# Side-chain changes in a minibinder against acylphosphatase

An arginine at the start of a helix, just beyond a glycine-rich loop, marked the binding site on acylphosphatase from Lactococcus lactis subsp. lactis. All structures and outcomes described here were computed, and none was measured experimentally.

Target sequence: MFKVKMIVSGRVQGVGFRYFVIISARELGILGRVWNNDDGTVEILAQTEDEKKLEEFTAIVRGEKSSKGRLSPFAKVTDVKSSPANFPDFTDFNIKY

Starting sequence of the 93-residue binder: NNNELTKEEEEIIKKALEAYRKFKKGEISLEELEKELDKLIKEYLKIKGLYTEELFEEVVKIDKVIYDISKMKNDADAKDYMFGVIMEVRKLQ

Here is the predicted structure of the unmutated complex.
Amino acid sequence: MFKVKMIVSGRVQGVGFRYFVIISARELGILGRVWNNDDGTVEILAQTEDEKKLEEFTAIVRGEKSSKGRLSPFAKVTDVKSSPANFPDFTDFNIKY
Amino acid sequence: NNNELTKEEEEIIKKALEAYRKFKKGEISLEELEKELDKLIKEYLKIKGLYTEELFEEVVKIDKVIYDISKMKNDADAKDYMFGVIMEVRKLQ
């Protein structure tokens, strides 16, 4: 089981970015959570048993690879800080409230 | 231009924010906010020449699973809800 936390910076809140993240994660079978932080960043917890799918998902979040042919045209990712993380297993991928 | 909102897209976001702000002020209930958001989406589909009840249900389906309207904290949450619909409708174009 591979688990990472990503902190995404840029124009990423109020522009449909979380929706794009959720659709992209579900397409790849990635489990986890995504939410808006008060500092304007978006935080992602991502887990999978398939390291290649996690690498693909991370590239999509960075804007380096397409998901079903698109990144949200209204979002602009300027930085993604990714690190190994610990969290309880998820069974789906959704917004964290 | 995929990188820009159309006038129709800008209008439904503006009206959704107006409804959301009324809800935050206590001027309308949660049920009234939900009905207004549905109305805006139906109007948008009608403008695009795409409205059927079946298509309306399809384009809001993911948003209604993903988002909890009762937990929206700010304008960004309300915008993200409408962007979800816009992205689904753009897939049909």
């Amino acid at each position: 089981m591979f688990k990472v936390k990503m902190i995404v910076s840029g124009r990423v809140q109020g522009v449909g970015f979380r929706y794009f993240v959720i659709i992209s994660a579900r397409e790849l079978g990635i489990l986890g959570r995504v939410w808006n932080n008060d500092d304007g960043t978006v935080e992602i917890l991502a887990q999978t048993e398939d390291e290649k799918k996690l690498e693909e998902f991370t590239a999509i979040v960075r804007g380096e690879k397409s998901s079903k042919g698109r990144l949200s045209p209204f979002a602009k990712v300027t930085d993604v800080k990714s690190s190994p993380a610990n969290f309880p297993d998820f069974t789906d991928f959704n917004i964290k409230y | 231009n995929n990188n820009e909102l159309t006038k129709e897209e800008e209008e439904i976001i503006k009206k959704a924010l107006e409804a959301y702000r009324k809800f935050k002020k206590g001027e309308i209930s949660l049920e009234e906010l939900e009905k207004e958001l549905d109305k805006l989406i139906k109007e948008y589909l009608k403008i695009k020449g795409l409205y059927t009840e079946e298509l309306f249900e399809e384009v809001v389906k993911i948003d209604k699973v993903i988002y909890d309207i009762s937990k929206m904290k700010n304008d960004a949450d309300a915008k993200d809800y409408m962007f979800g619909v816009i992205m689904e409708v753009r897939k049909l174009q």

Binder helix 4 lay against this arginine, Arg18, and the target's Gly14–Val15–Gly16 loop. Helix 3 and the following loop met target Tyr19, Ile22, Ile95 and Tyr97. Each candidate was made from the best design so far, termed the parent sequence, and compared with it. All changes were to the binder.

## 1. Lys79Gln and Lys91Leu

In helix 4, Lys79 rested against target Gly14, while Lys91 had no stable partner. The model suggested that these changes left affinity about where it was, and neither was kept. Gln79 still touched Gly14, Leu91 reached target Arg70, and binder Met87 met target Tyr19, without evident benefit.

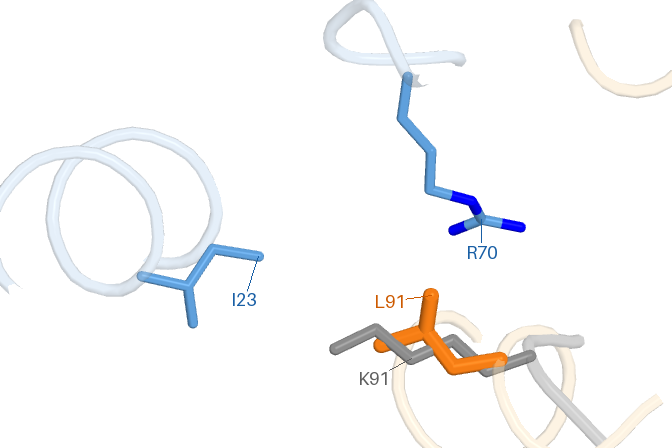
Lys91Leu near target Ile23 and Arg70, with the old side chain gray, the new one orange and target residues blue. Dashes in these pictures mark polar contacts in a single prediction; a bond that most other predictions lack is treated as absent in the text.

## 2. Ile66Phe and Asp80Tyr

Ile66, in helix 3, touched target Tyr19 and Ile22. Asp80, in helix 4, hydrogen-bonded to the backbone of target Gly14, Val15 and Gly16 and formed a salt bridge with Arg18. The predicted affinity conferred by the pair trailed far behind that of the parent sequence. No reliable binding mode emerged, plausibly because tyrosine cannot replace a compact carboxylate among backbone amides.

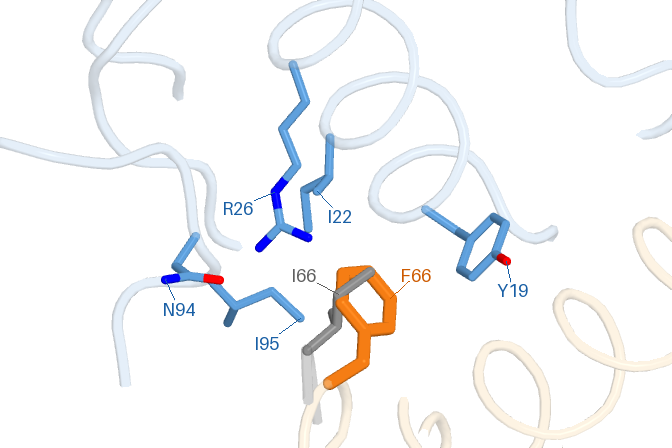
Ile66Phe overlaid on the parent pose, near target Tyr19 and Ile22.

## 3. Leu5Met and Asp80Arg

Leu5, in the N-terminal loop, contacted target Phe74, and Asp80 paired with target Arg18. This candidate's affinity was estimated to be far lower than that of the parent sequence. Its placement was uncertain; arginine probably crowded the glycine-rich loop and repelled Arg18.

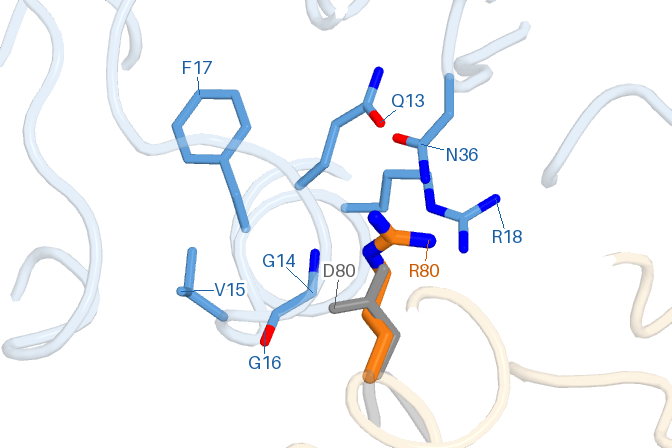
Asp80Arg overlaid on the parent pose, beside target Gly14 to Arg18.

## 4. Ile66Glu and Phe83Ile

Ile66 lay against target Tyr19 and Ile22, while Phe83, in helix 4, covered the target's glycine-rich loop and Phe74. Once both changes were in the sequence, predicted affinity was lower. Glu66 gained a salt bridge to target Arg26 but left Tyr19, and Ile83 lost target Gly14. The lost packing may have outweighed the new charge pair.

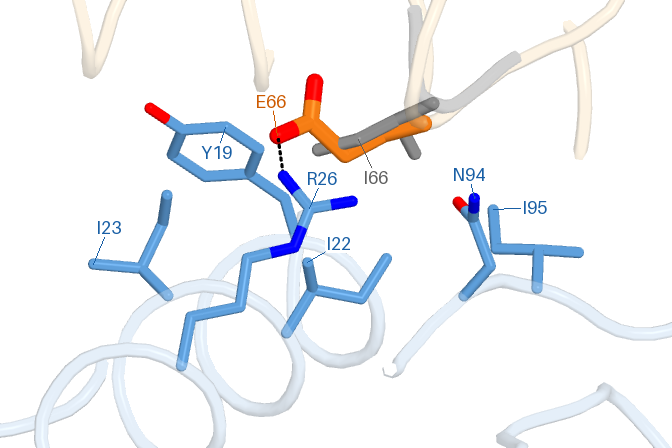
Ile66Glu with target Tyr19, Ile22 and Arg26.

## 5. Asp80Gln and Met87Asp

Asp80 held the target's glycine-rich loop, and Met87, further along helix 4, touched target Pro73. In essence, these changes pushed predicted binding sharply downward. No dependable complex was obtained. Glutamine can hydrogen-bond but lacks the charge, while aspartate suits a proline surface poorly, so either could have contributed.

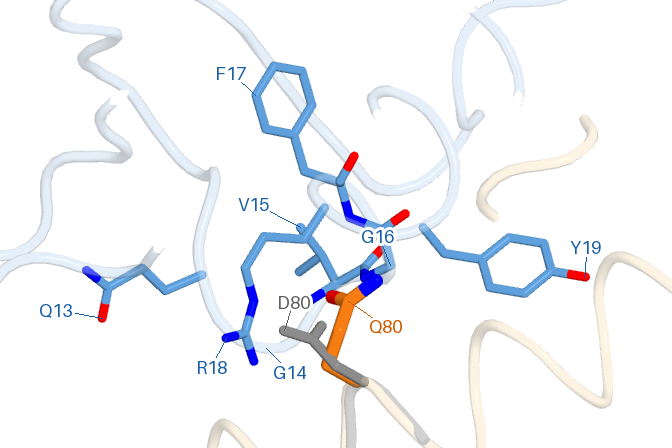
Asp80Gln overlaid on the parent pose, beside target Gly14 to Arg18.

## 6. Glu4Gln and Tyr67Lys

Glu4, in the N-terminal loop, grazed target Phe74; Tyr67, in the loop after helix 3, lay against target Tyr19 and Ile95. The model suggested that the changes left affinity far lower than before. The binder could not be placed reliably, perhaps because a flexible, charged lysine could not reproduce the ring's packing.

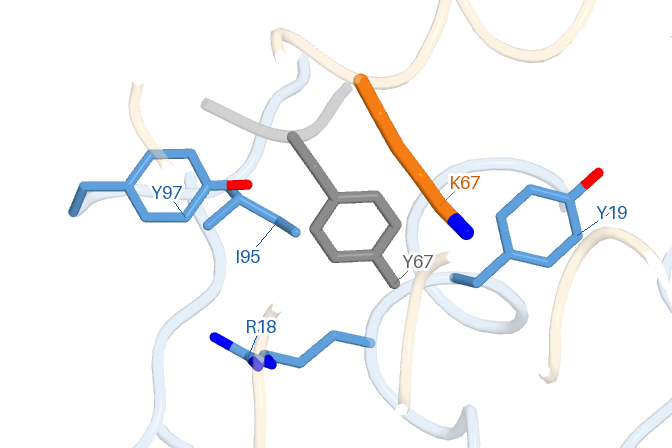
Tyr67Lys with target Arg18, Tyr19 and Ile95.

## 7. Asp80Phe and Gly84Leu

Asp80 engaged the target's loop backbone and Arg18, and Gly84, one helical turn away, brushed target Tyr19. The computed affinity conferred by these changes fell far short of that of the parent sequence. The pose was unresolved. Lost hydrogen bonds and added bulk were both plausible causes.

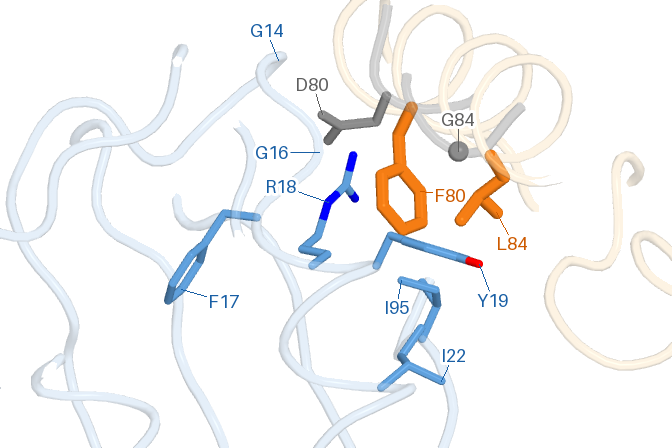
Asp80Phe and Gly84Leu with target Gly16, Arg18 and Tyr19.

## 8. Tyr67Asp and Phe83Tyr

Tyr67 contacted target Tyr19 and Ile95, and Phe83 the target's glycine-rich loop and Phe74. The candidate's affinity was estimated to be lower than that of the parent sequence. Tyr83 preserved the old contacts, whereas Asp67 exchanged its packing for a hydrogen bond to target Tyr97. Position 67 was thus the likelier cause, although it was not changed alone.

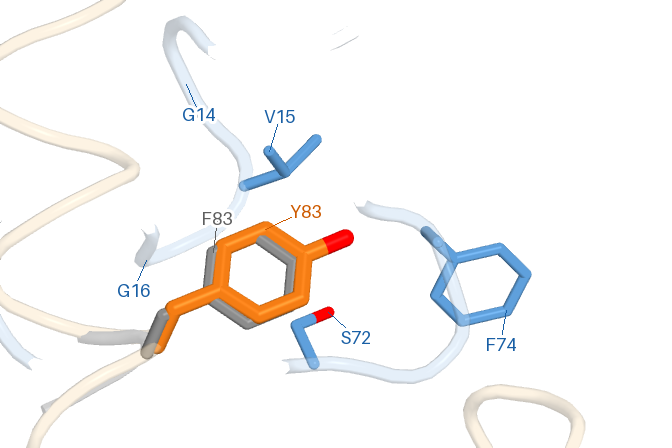
Phe83Tyr with target Gly14, Val15, Gly16 and Phe74.

## 9. Ile66Phe and Asp68Trp

Ile66 touched target Tyr19 and Ile22, while loop residue Asp68 rested on target Tyr97 and made a backbone hydrogen bond with it. With both changes in place, expected affinity was lower. Phe66 additionally reached target Ile23 and Arg26, but Trp68 lost the hydrogen bond and only skimmed Tyr97, which may have cost more than was gained.

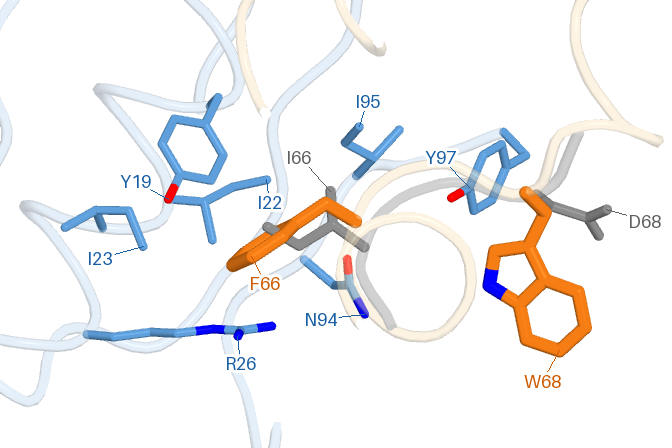
Ile66Phe and Asp68Trp with target Tyr19, Ile22 and Tyr97.

## 10. Glu4Met and Arg90Pro

Glu4 and helix 4 residue Arg90 made marginal contact with target Phe74 and Pro73, respectively. Overall, the pair pushed modelled binding downward. Met4 settled against Pro73, Pro90 grazed target Arg70, and binder Lys91 hydrogen-bonded to the backbone of target Lys68. These contacts did not explain the decline, though proline may have disturbed the helix.

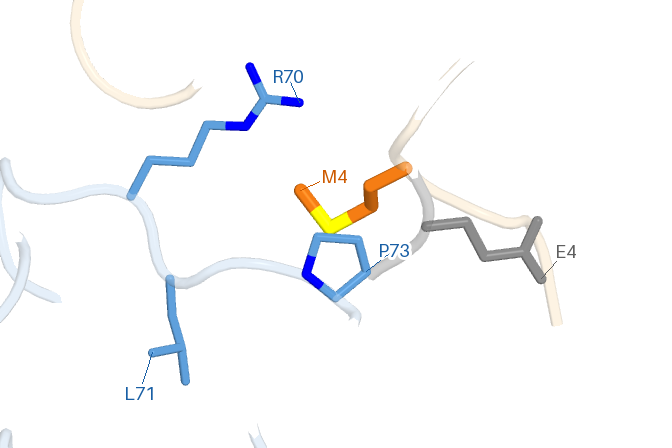
Glu4Met near target Arg70 and Pro73, with the old binder overlaid on the new pose.

## 11. Asn2Tyr and Asp80Leu

Asn2, near the N-terminus, brushed target Pro73, and Asp80 bonded to the target's glycine-rich loop. The model suggested that these changes left affinity far below its previous level. No trustworthy pose resulted. Leucine is branched like aspartate but nonpolar, suggesting that shape alone was insufficient.

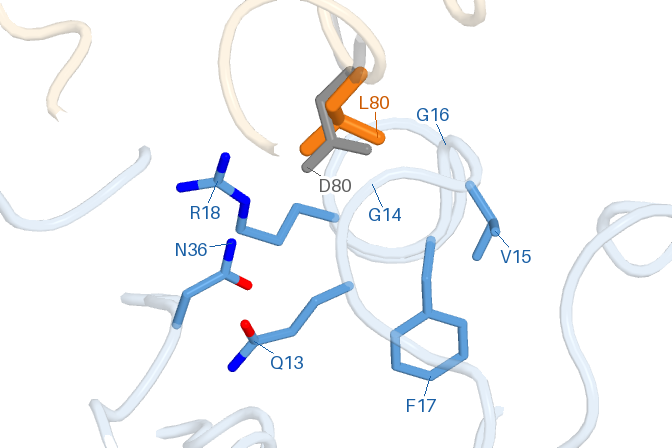
Asp80Leu overlaid on the parent pose, beside target Gly14 to Arg18.

## 12. Ile62Leu and Asp80Trp

Ile62, in helix 3, leaned on target Tyr19, while Asp80 bridged the target's loop and Arg18. The predicted affinity conferred by the pair lagged far behind that of the parent sequence. The arrangement was uncertain, more probably owing to the bulky indole than to the conservative leucine.

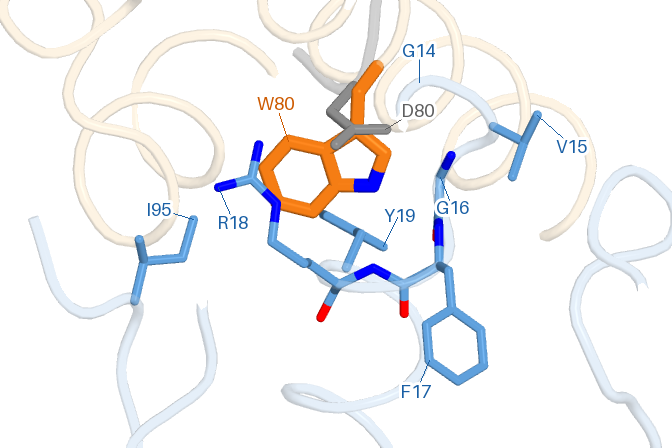
Asp80Trp overlaid on the parent pose, beside target Gly14 to Tyr19.

## 13. Asp77Gln and Arg90Ile

Asp77, in helix 4, formed another salt bridge with target Arg18, and Arg90 scarcely reached target Pro73. This candidate's affinity was estimated to be far below that of the parent sequence. No interface could be assigned with confidence. Arg18 may favor having both carboxylates nearby, although losing Arg90 could also have mattered.

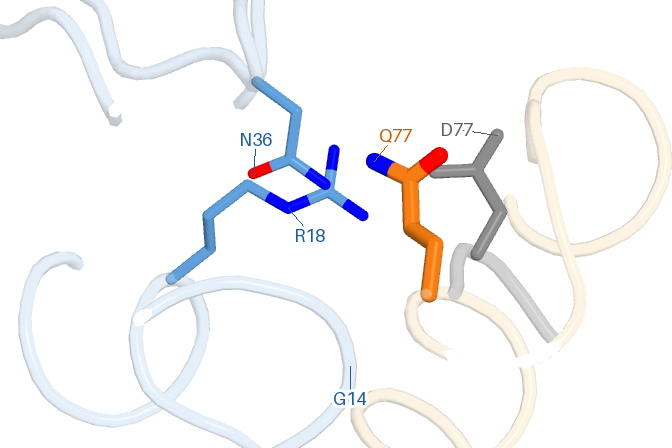
Asp77Gln overlaid on the parent pose, near target Arg18 and Asn36.

## 14. Leu5Met and Asp80Ala

Leu5 touched target Phe74, and Asp80 occupied the target's glycine-rich loop. Once these changes were introduced, predicted affinity was far lower. The binder had no well-defined placement. Since alanine adds no bulk, loss of the carboxylate seemed a better common explanation for the Asp80 candidates than crowding.

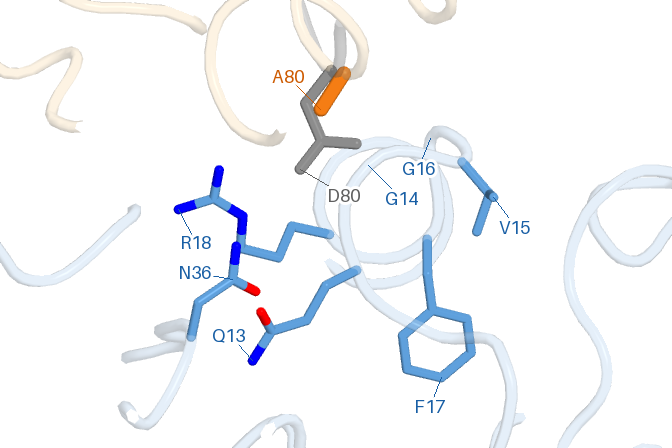
Asp80Ala overlaid on the parent pose, beside target Gly14 to Arg18.

## 15. Met87Gln and Lys91Tyr

Met87 contacted target Pro73, whereas Lys91 lacked a persistent contact. Essentially, the changes moved predicted binding in neither direction, and the starting design remained the parent sequence. Gln87 kept Pro73, touched target Tyr19 and hydrogen-bonded to the backbone of target Gly16. Target Arg70 met Tyr91 and paired with binder Glu88, while binder Ile86 reached target Phe74. Why these additions brought no gain was unclear.

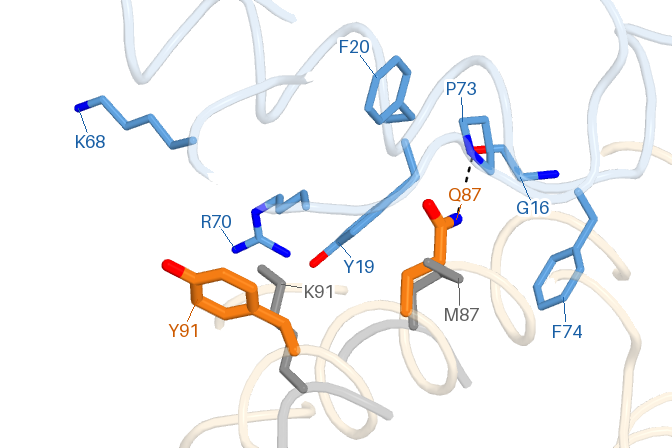
Met87Gln and Lys91Tyr with target Gly16, Tyr19, Arg70 and Pro73.

## 16. Asp63Phe and Tyr67Phe

Asp63, in helix 3, only grazed target Tyr19, while Tyr67 lay against target Tyr19 and Ile95. The model suggested that the pair left affinity far higher than before, and this candidate became the parent sequence. Phe63 packed against Tyr19 and Phe67 retained both partners, although binder Ile66 lost target Ile22. A more nonpolar enclosure for Tyr19 probably helped, but the two contributions could not be separated.

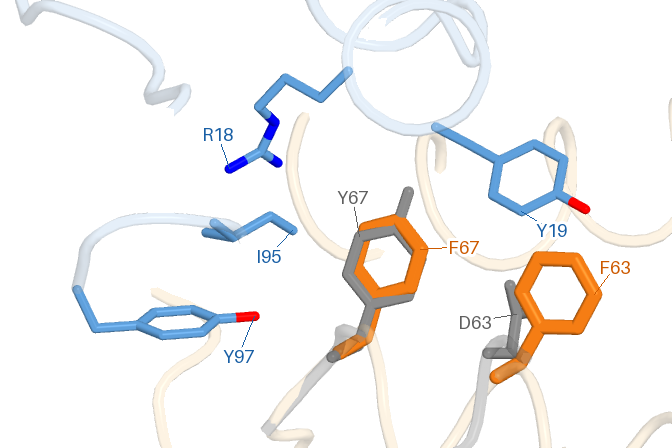
Asp63Phe and Tyr67Phe with target Tyr19 and Ile95.

## 17. Lys46Glu and Glu88Tyr

Lys46, in helix 2, had no lasting target contact; Glu88, in helix 4, touched and hydrogen-bonded to target Tyr19. The predicted affinity conferred by these changes exceeded that of the new parent sequence, and both were kept. Glu46 also lacked a stable partner, and Tyr88 merely brushed Tyr19, so their contacts did not explain the gain. Removing a charge near the enclosed ring was one possible cause.

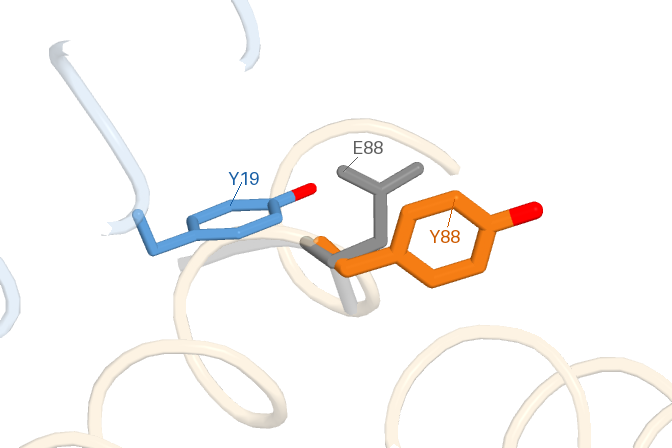
Glu88Tyr with target Tyr19.

## The final design and what the predictions favored

Candidate 17 was the best overall, carrying Lys46Glu, Asp63Phe, Tyr67Phe and Glu88Tyr, with predicted binding far stronger than at the start.

Final sequence: NNNELTKEEEEIIKKALEAYRKFKKGEISLEELEKELDKLIKEYLEIKGLYTEELFEEVVKIFKVIFDISKMKNDADAKDYMFGVIMYVRKLQ

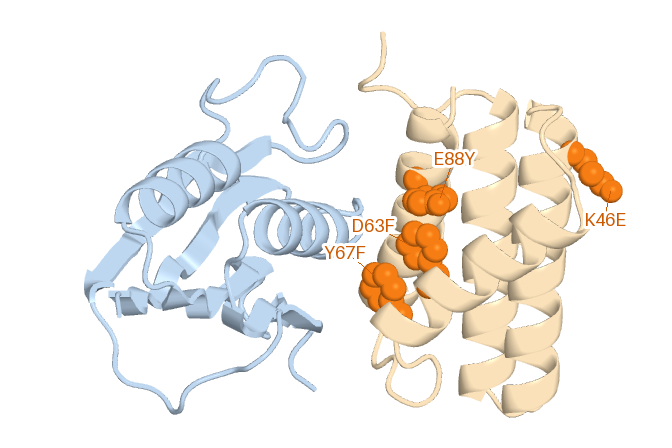
The final complex, with the target pale blue, the binder pale orange and the changed side chains as orange spheres.

In this confidently modelled complex, binder Asp80 bonded to the target's glycine-rich loop and joined Asp77 in pairing with target Arg18. The predictions favored aspartate at both positions. Every candidate lacking either fared far worse, although each also carried a second change.

Around target Tyr19, the predictions favored nonpolar binder side chains: phenylalanine at 63 and 67, with isoleucine retained at 66. Binder Asp68 and Lys71 held target Tyr97, while Leu5, Phe83, Met87 and Arg90 gathered around target Phe74. Met87 also spanned target Gly16, Tyr19, Phe20 and Pro73, though glutamine had earlier been tolerated in its place.

Judging from paired changes, the features to avoid were loss of either aspartate beside target Arg18, charged residues at binder positions 66, 67 or 87, tryptophan at 68 and proline within helix 4. Extra contacts with target Arg70 brought no predicted advantage.